# A nanobody against the molybdopterin synthase sulfur carrier subunit of Actinomycetes

## The surface being covered

The target is the molybdopterin synthase sulfur carrier subunit from Actinomycetes, a small protein that supplies sulfur during molybdenum cofactor synthesis. The sequence used may be one domain of it. The binder, a nanobody, covers a mixed surface: a polar loop near the start of the chain, an apolar strip across two strands, and one side of a helix.

Target sequence: MKTVQTTETAVVTLTVRYFAAAKAAAGTAEEQLEVPAGATIDEALAAARSRHDTEFARVLERCSFLLDEVAVRDKSQVVHEGATLDVLPPFAGG

Starting nanobody sequence: QVQLQESGGGLVQAGGSLRLSCAASGRTSSLIYMGWFRKAPGKEREFVAAIWVHGSLTYYADSVKGRFAFSRDNAKNTVYLQMNSLKPEDTAVYYCVANSTFTRRLGRESVWDYWGQGTQVTVSS

This is the structural model for those sequences.
């Protein structure tokens, strides 16, 4: 007799931290985000976007990111459990 | 709040193919997963497939892996189930399902908030 595979999803929880204009647009300095295991940074950002308004989406388009304090060069990188994703808008002129 | 409308069911010979569609309307921005269940005569409803709406991650029941392919339109309100190599045991009413609460157990009926009316798929020998 064989054990049948379950249709269970593994879940990853990350902390998203927002700075400057991203913090203002998000309305919070940070939030916890749950995504299925295997989700990429790009997909996690899509999930974060769905929790916020169009202003947040616009600000997010101009941001750069750190994953565990390392600059993100490739948003197809998979997020891991307990990761911290920093959302860094460009410096405002001034 | 979310309405699901299935289409694409019908009669097909064993070995054939069908493509099911499910269009979601209403407050779709809160959806987390969309999927399909099926109910065959004399059997319990069973999970078929699901997709995470924010990415490409898909999940399949063992009985359909390799034969069925789930996909999502970039418009994000319509999902498809391509069913290939159909067998008589695939005969069932297929229900589109969706939820707006994150869950670990996609195979449980109780985690799915929204259900379509169902579309009949009949596979003749």
């Amino acid at each position: 007799m064989k054990t049948v595979q379950t249709t269970e999803t593994a879940v990853v929880t990350l902390t998203v931290r927002y700075f400057a204009a991203a913090k203002a647009a998000a309305g919070t300095a940070e939030e916890q985000l749950e995504v299925p295991a295997g989700a990429t940074i790009d997909e996690a950002l899509a999930a974060a976007r769905s929790r916020h308004d169009t202003e947040f989406a616009r600000v997010l388009e101009r941001c750069s990111f750190l994953l565990d304090e390392v600059a993100v060069r490739d948003k197809s990188q998979v997020v891991h459990e307990g990761a911290t994703l920093d959302v860094l808008p460009p410096f405002a002129g001034g | 709040q979310v309405q699901l409308q299935e289409s694409g069911g019908g009669l097909v010979q064993a070995g054939g193919s069908l493509r099911l569609s499910c269009a979601a309307s209403g407050r779709t921005s809160s959806l987390i997963y969309m999927g399909w269940f099926r109910k065959a005569p004399g059997k319990e409803r069973e999970f078929v497939a699901a997709i995470w709406v924010h990415g490409s991650l898909t999940y399949y029941a063992d009985s359909v892996k390799g034969r069925f392919a789930f996909s999502r339109d970039n418009a994000k309100n319509t999902v498809y189930l391509q069913m290939n190599s159909l067998k008589p045991e695939d005969t069932a009413v297929y229900y589109c399902v969706a939820n707006s609460t994150f869950t670990r157990r996609l195979g449980r009926e109780s985690v799915w908030d929204y259900w379509g009316q169902g579309t009949q798929v009949t596979v003749s020998s």

Every structure here, and every gain, loss or absence of change, is a computed estimate rather than a measurement.

Residues are numbered sequentially along each chain. In the starting model, binder Phe102 in CDR3 covered the apolar strip of target Val11, Glu34, Val35 and Pro36. From CDR2, binder Trp52 lay against Val35, Pro36, Ala39 and Glu43, Leu57 touched Pro36, and His54 reached the helix at Ala46, Ala47 and Ser50. The polar loop, target Thr7 to Thr9, met binder Phe47, Tyr59, Thr103, Arg104 and Leu106, partly through backbone hydrogen bonds. This starting design was the first reference.

## Step 1: S29H

The substitution S29H left computed binding about level, and the reference was unchanged. Ser29 sits in CDR1 and only grazed target Ser50; His29 had no lasting target contact. Elsewhere, binder Leu57 gained contact with Ala39 and Arg105 formed a salt bridge with Glu8, yet the overall estimate hardly moved. Position 29 was probably too marginal for its new polarity to matter much.

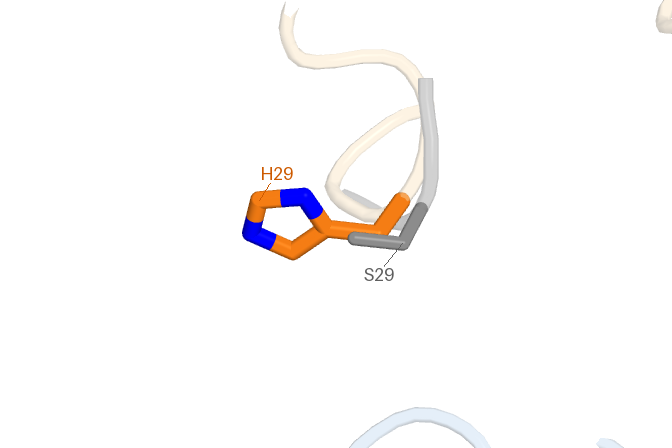
S29H in close-up, with the old side chain gray and the new one orange; no target residue is near enough to be drawn. In every panel, a dashed line is a polar contact in that particular model; the text goes by what most predictions agree on, which may be fewer bonds.

## Step 2: G55Y

The substitution G55Y was predicted to weaken binding by a large margin, so the reference stayed. Gly55, in CDR2, made slight contact with target Glu43. With Tyr55 the model gave no dependable placement, so its contacts cannot be read. Glycine has no side chain, and a likely problem is that a bulky aromatic ring was too large for this spot.

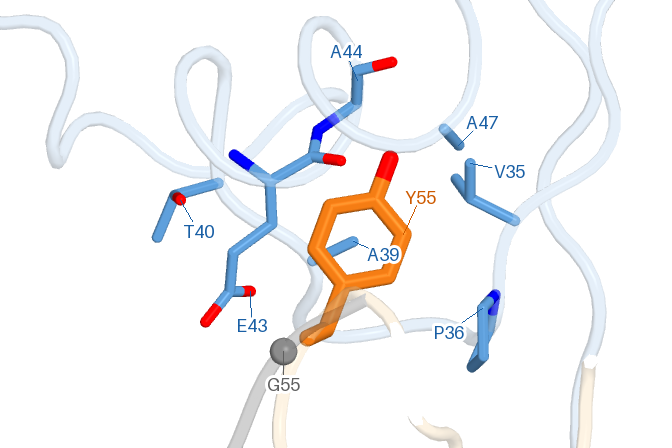
G55Y laid onto the earlier design's pose, near target Val35, Pro36, Ala39, Thr40, Glu43, Ala44 and Ala47.

## Step 3: F102I

The substitution F102I is expected to enhance affinity, and the variant became the new reference. In CDR3, Ile102 kept the contacts of Phe102 with target Val11, Glu34, Val35 and Pro36, while binder Tyr33 gained contact with Pro36. Both side chains are apolar and suit this strip; the more compact aliphatic one may simply fit it better than the flat ring.

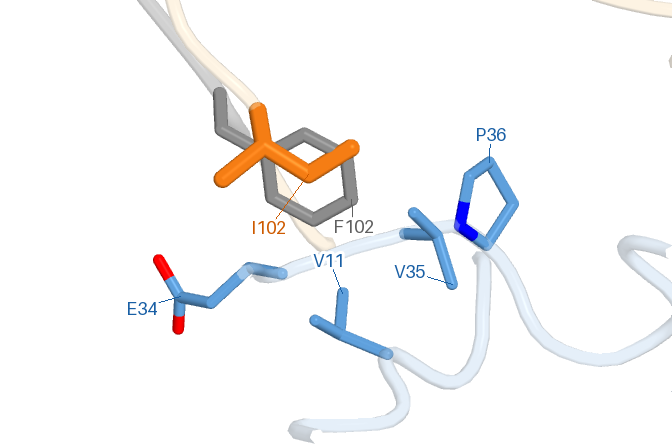
F102I against target Val11, Glu34, Val35 and Pro36.

## Step 4: S29F

The substitution S29F, made on the Ile102 reference, scored below it and was not kept. Phe29 remained at the edge of the interface, still only skimming target Ser50. The larger apolar side chain therefore gained no real contact, which may be why it did not help, though the contacts alone do not account for a clear loss.

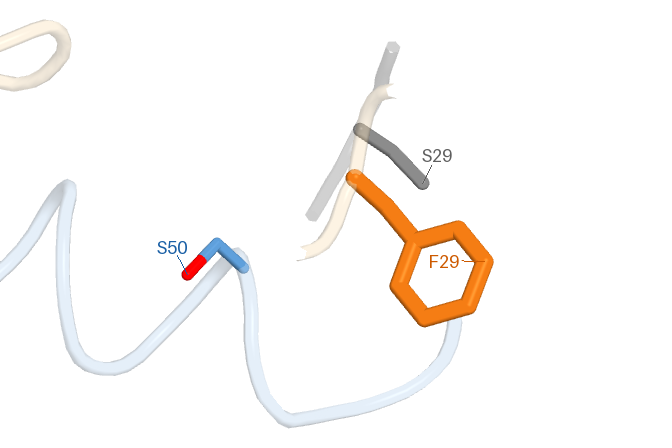
S29F beside target Ser50.

## Step 5: L106R

With the substitution L106R, computed binding went down sharply; the reference held. Leu106, in CDR3, lay on target Thr9 and shared a backbone-to-backbone hydrogen bond with Thr7. The Arg106 variant had no trustworthy pose, so the fate of those contacts is unknown. Exchanging an apolar side chain for a long, charged one was perhaps poorly tolerated in this setting.

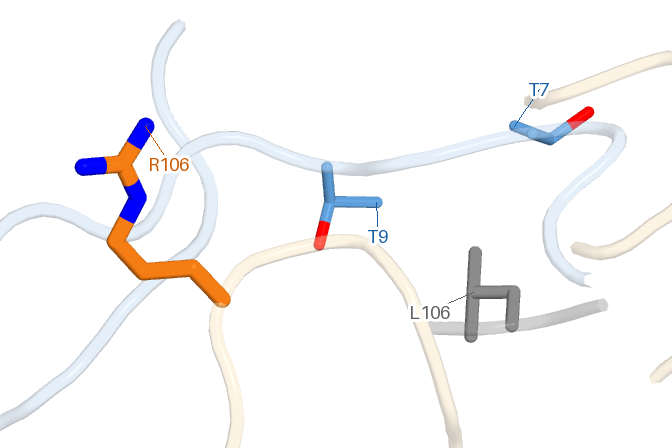
L106R laid onto the earlier design's pose, near target Thr7 and Thr9.

## Step 6: L57R and L106G

The substitutions L57R and L106G were made together, and the modelled interaction became far weaker, leaving the reference in place. Leu57, in CDR2, had been lying on target Pro36, Gly38 and Ala39; Leu106 held the Thr7 and Thr9 contacts described above. Neither new residue could be placed reliably. Arginine puts charge on a largely apolar patch and glycine removes a side chain altogether, so either could have hurt, and the pair does not show which did.

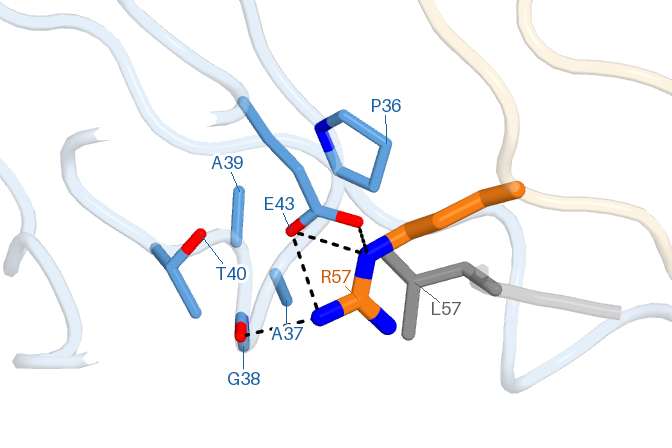
L57R near target Pro36, Ala37, Gly38, Ala39, Thr40 and Glu43.

## Step 7: S56G and I102F

The substitutions S56G and I102F, again a pair, are expected to reduce affinity greatly, and the reference did not change. In CDR2, Gly56 kept the backbone hydrogen bond that Ser56 made to target Glu43. In CDR3, the restored Phe102 touched the same Val11, Glu34, Val35 and Pro36 as Ile102. The listed contacts thus do not explain the size of the drop. Phenylalanine had already ranked below isoleucine here, but the share due to S56G was not isolated.

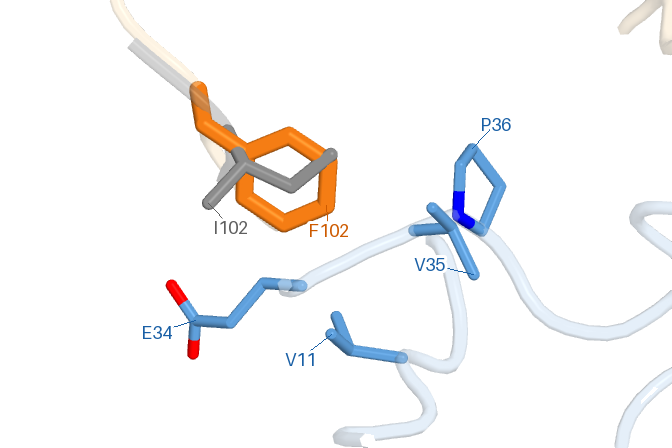
I102F against target Val11, Glu34, Val35 and Pro36.

## Step 8: G55D

The substitution G55D scored far below the reference, which was retained. Gly55 sat lightly against target Glu43, and Asp55 came without a reliable pose. Aspartate and glutamate are both acidic, so repulsion between like charges is a plausible reason.

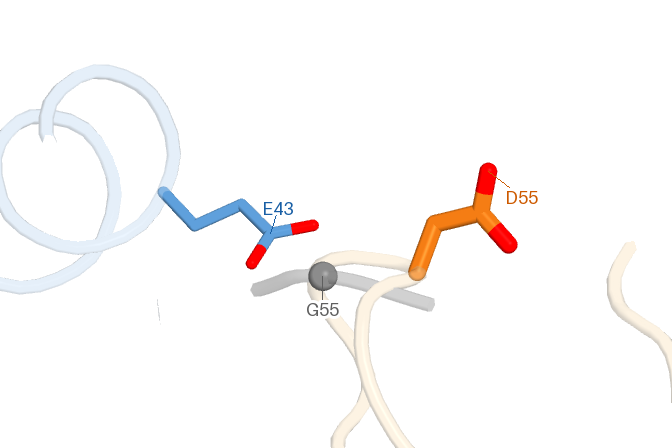
G55D laid onto the earlier design's pose, near target Glu43.

## Step 9: W112Y

The substitution W112Y was predicted to strengthen binding, and it was carried forward into the reference. Residue 112 lies in CDR3, yet neither Trp112 nor Tyr112 had a steady contact with the target. The interface offers no explanation for the gain. An effect within the binder itself is possible, but nothing in the contacts shows one.

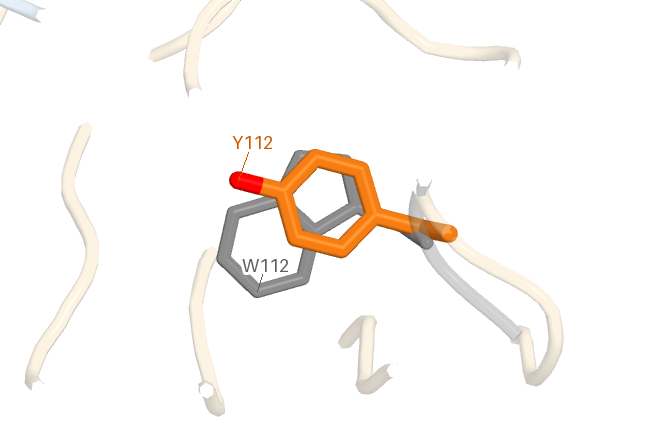
W112Y in close-up, with no target residue near enough to be drawn.

## Step 10: R105K

The substitution R105K made little difference to predicted affinity, and the reference with Arg105 remained. In CDR3, Arg105 formed a salt bridge with target Glu8; Lys105 preserved it and also lay against the same residue. Both side chains carry a positive charge, which probably accounts for the near tie.

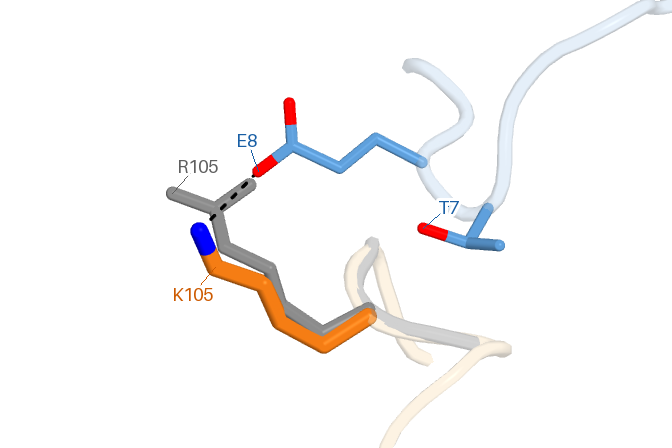
R105K near target Thr7 and Glu8.

## Step 11: Y59W and L106R

The substitutions Y59W and L106R, tried jointly, raised computed binding, and both entered the reference. In CDR2, Tyr59 had touched target Thr9; Trp59 spread over Thr7 and Pro36 and hydrogen-bonded to Thr9. In CDR3, Arg106 gave up leucine's contacts but used its side chain to hydrogen-bond with Thr9 and with the backbone of Thr7 and Thr9.

Binder Arg104 exchanged its backbone pairing with Thr9 for a side-chain hydrogen bond to the backbone of Glu8, and Tyr33 left Pro36. L106R had done badly alone in Step 5, although that reference also still had Trp112. Trp59 may be what made Arg106 workable, but Y59W was never tested by itself.

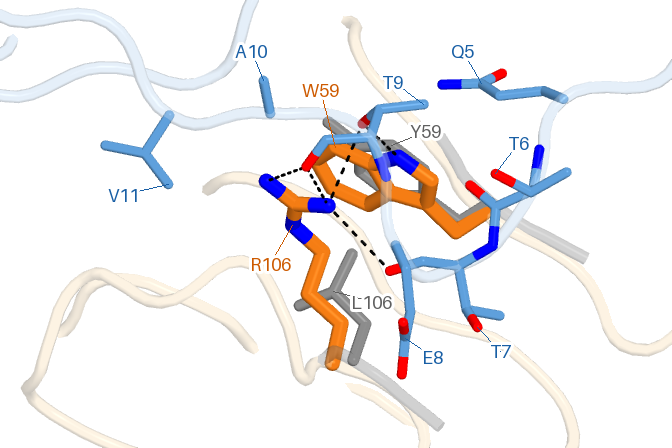
Y59W and L106R near target Gln5, Thr6, Thr7, Glu8, Thr9, Ala10 and Val11.

## Step 12: R106Y

The substitution R106Y is predicted to weaken binding, so Arg106 stayed in the reference. Tyr106 rested on target Thr7, Glu8 and Thr9 but lost arginine's hydrogen bonds to Thr7 and Thr9. Its neighbours shifted too: binder Trp59 moved its contact from Thr7 to Thr9 and lost its hydrogen bond there, while Arg104 returned to backbone pairing with Thr9 and let go of Glu8. The extra aromatic contact seemingly did not repay the lost polar ones.

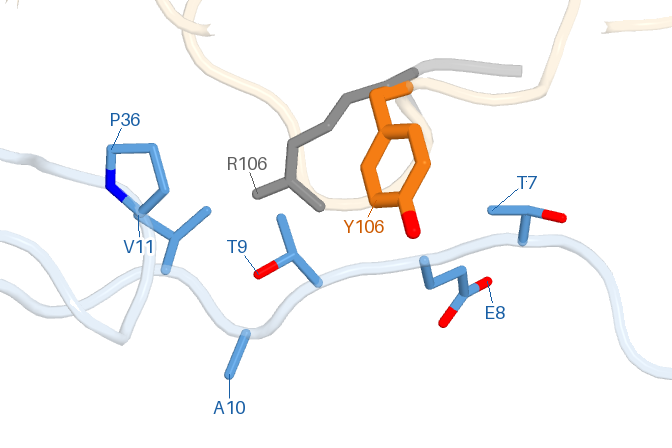
R106Y near target Thr7, Glu8, Thr9, Ala10, Val11 and Pro36.

## Step 13: T103W

For the substitution T103W, the modelled interaction was much weaker, and the reference was left as it stood. Thr103, in CDR3, by now made only slight contact with target Val11. Trp103 had no settled pose. The size of tryptophan is the likeliest difficulty, as a small side chain was replaced by the largest one in the middle of the loop.

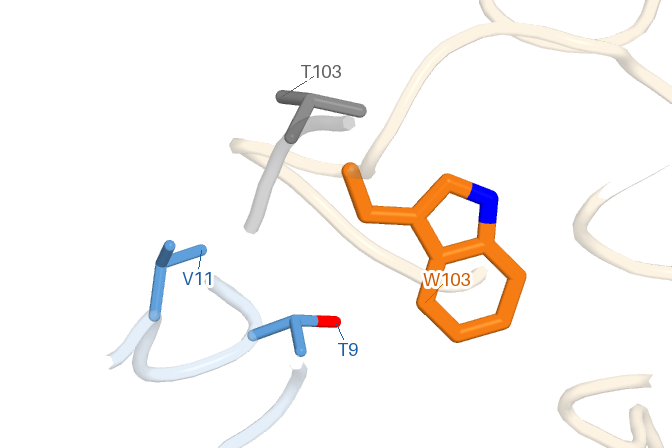
T103W near target Thr9 and Val11.

## Step 14: W59Q

The substitution W59Q cost a great deal of computed binding, and Trp59 was retained. Trp59 had covered target Thr7 and Pro36 and hydrogen-bonded to Thr9. Gln59 could not be placed with any assurance. Glutamine is polar and can form hydrogen bonds, but it lacks the broad aromatic surface, which is probably what was missed.

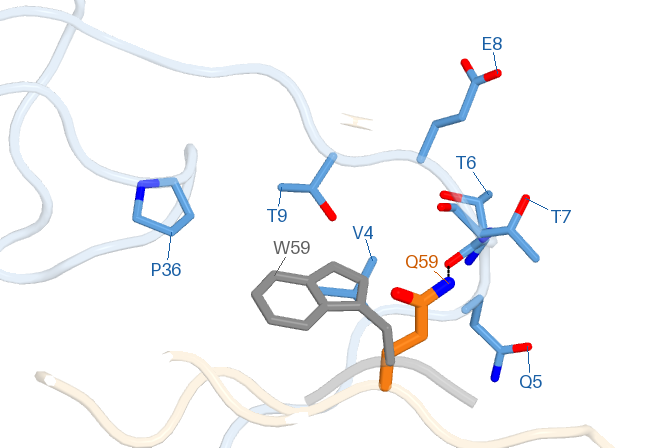
W59Q near target Val4, Gln5, Thr6, Thr7, Glu8, Thr9 and Pro36.

## Step 15: I102V

The substitution I102V landed far below the reference in predicted affinity and was dropped. Ile102 had reached target Val11, Glu34, Val35 and Pro36, whereas Val102 touched Val11 alone. The whole pose moved, and binder Arg104 lost its hydrogen bond to the backbone of Glu8. Valine is equally apolar but smaller, so it may be too short to fill the strip.

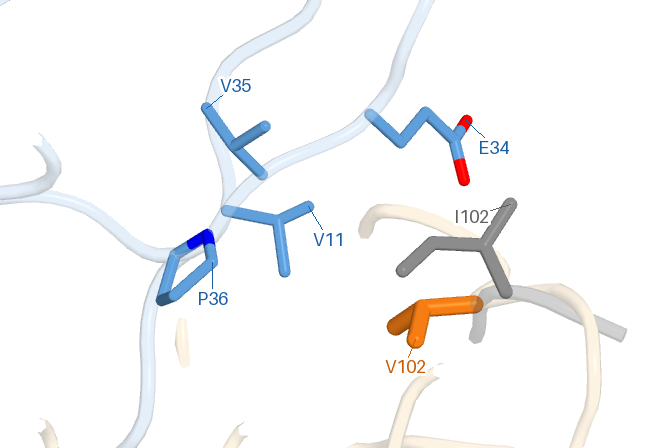
I102V against target Val11, Glu34, Val35 and Pro36.

## Step 16: W59R and R106F

The substitutions W59R and R106F, introduced together, were predicted to weaken binding severely; neither was adopted. Arg59 touched only target Thr6, giving up Thr7, Pro36 and the hydrogen bond to Thr9. Phe106 lay on Thr7, Glu8 and Thr9 and paired with Thr7 through its backbone, as binder Gly107 also did. Arg104 again left Glu8 for Thr9, and Leu57 lost Gly38. Arginine's charge is a poor substitute for an aromatic surface over Pro36, though the pairing leaves the blame undivided.

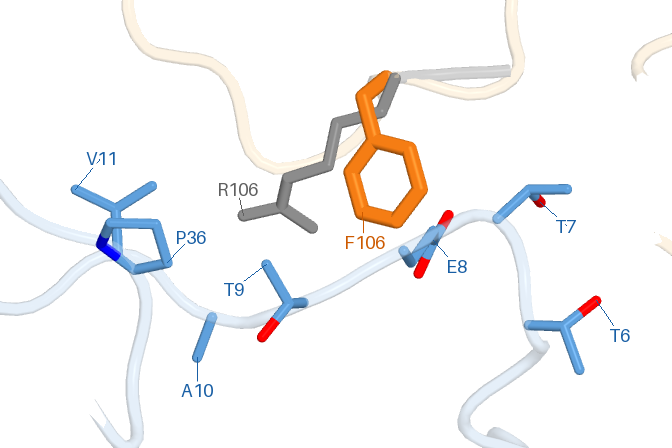
R106F near target Thr6, Thr7, Glu8, Thr9, Ala10, Val11 and Pro36.

## Step 17: L57I

The substitution L57I brought predicted affinity down, and the reference kept Leu57. Ile57 still touched target Gly38 and Ala39 but no longer Pro36, and binder Arg104 lost its hydrogen bond to the backbone of Glu8. Leucine and isoleucine are equally apolar, so the difference probably lies in shape.

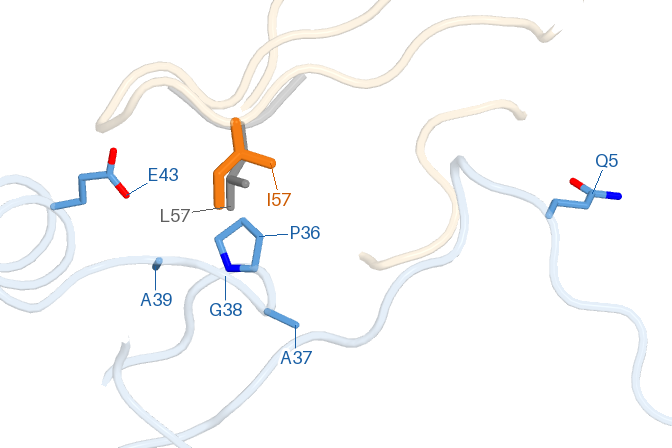
L57I near target Gln5, Pro36, Ala37, Gly38, Ala39 and Glu43.

## Step 18: L57F and W59Y

The substitutions L57F and W59Y formed another pair, and computed binding fell steeply, so the reference survived intact. Leu57 had covered target Pro36, Gly38 and Ala39, and Trp59 had covered Thr7 and Pro36. Neither Phe57 nor Tyr59 had a reliable position. Phenylalanine may be too bulky beside Gly38 and Ala39, while tyrosine offers less surface than tryptophan; the two effects cannot be separated.

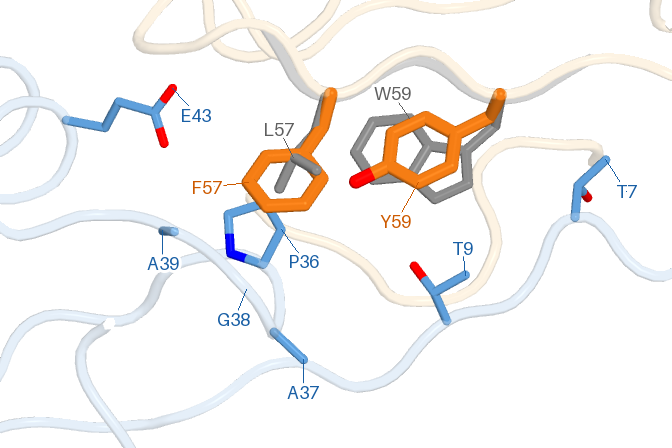
L57F and W59Y near target Thr7, Thr9, Pro36, Ala37, Gly38, Ala39 and Glu43.

## Step 19: H54Y

The substitution H54Y is expected to reduce affinity, and His54 remained in the reference. Tyr54, in CDR2, kept the contacts with target Ala46 and Ala47 and the hydrogen bond to Ser50, and also lay against Ser50. Meanwhile, binder Ser56 lost a hydrogen bond to Glu43. That lost polar contact may have outweighed the added aromatic one.

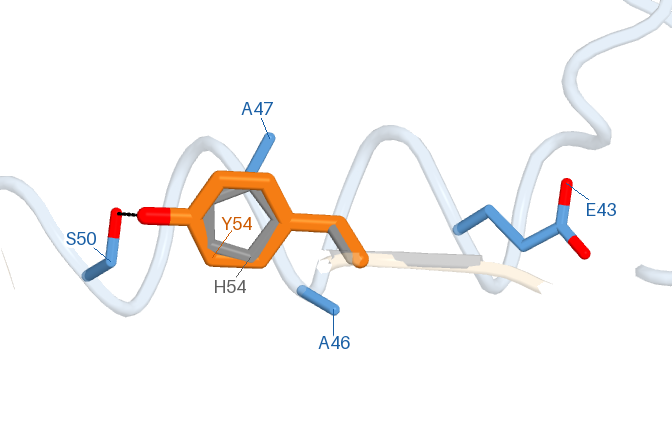
H54Y near target Glu43, Ala46, Ala47 and Ser50.

## The resulting design

The best design overall was the reference set in Step 11, carrying F102I, W112Y, Y59W and L106R. Its computed binding is far above that of the starting nanobody, and its interface is modelled with confidence. Whether it binds in reality is unknown.

Final nanobody sequence: QVQLQESGGGLVQAGGSLRLSCAASGRTSSLIYMGWFRKAPGKEREFVAAIWVHGSLTWYADSVKGRFAFSRDNAKNTVYLQMNSLKPEDTAVYYCVANSTITRRRGRESVYDYWGQGTQVTVSS

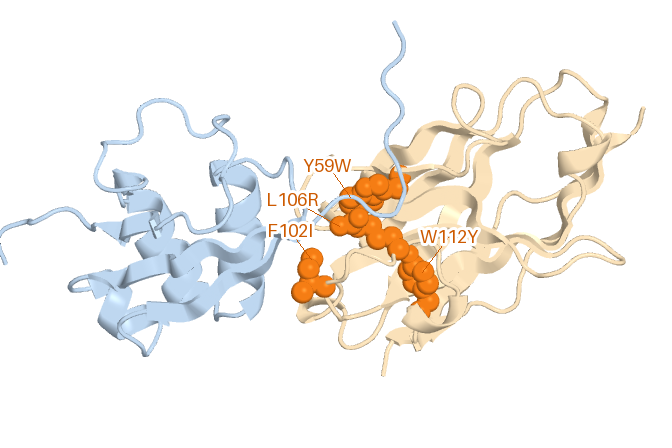
The whole final complex, with the target pale blue, the binder pale orange and the side chains that differ from the start shown as orange spheres.

## What this target wants from a binder

The predictions favor a medium-sized aliphatic side chain over target Val11, Val35 and Pro36. Isoleucine at binder position 102 ranked above phenylalanine and well above the shorter valine. Leucine is favored at position 57, beside Pro36, Gly38 and Ala39: isoleucine was worse, and arginine and phenylalanine appeared only in pairs that failed.

Over Thr7 and Pro36, tryptophan at position 59 is the best-supported choice. Glutamine was far worse, as were the pairs containing arginine or tyrosine there. Arginine at 106 suits the polar loop, where it can hydrogen-bond with Thr7 and Thr9, but it was predicted to help only alongside Trp59 and in a background that already had Tyr112. Tyrosine in its place was weaker.

A positive charge at 105 serves Glu8, with arginine and lysine nearly equal. At the helix, His54 is preferred to tyrosine, and Ser56 is worth keeping for its hydrogen bonds to Glu43, although S56G was never tested alone.

The predictions advise against filling position 55, where both a bulky and an acidic side chain failed near Glu43, and against tryptophan at 103. Position 29 offers little: histidine was neutral and phenylalanine worse. Tyrosine at 112 is favored for reasons the contacts do not reveal, a reminder that not every predicted gain comes from touching the target.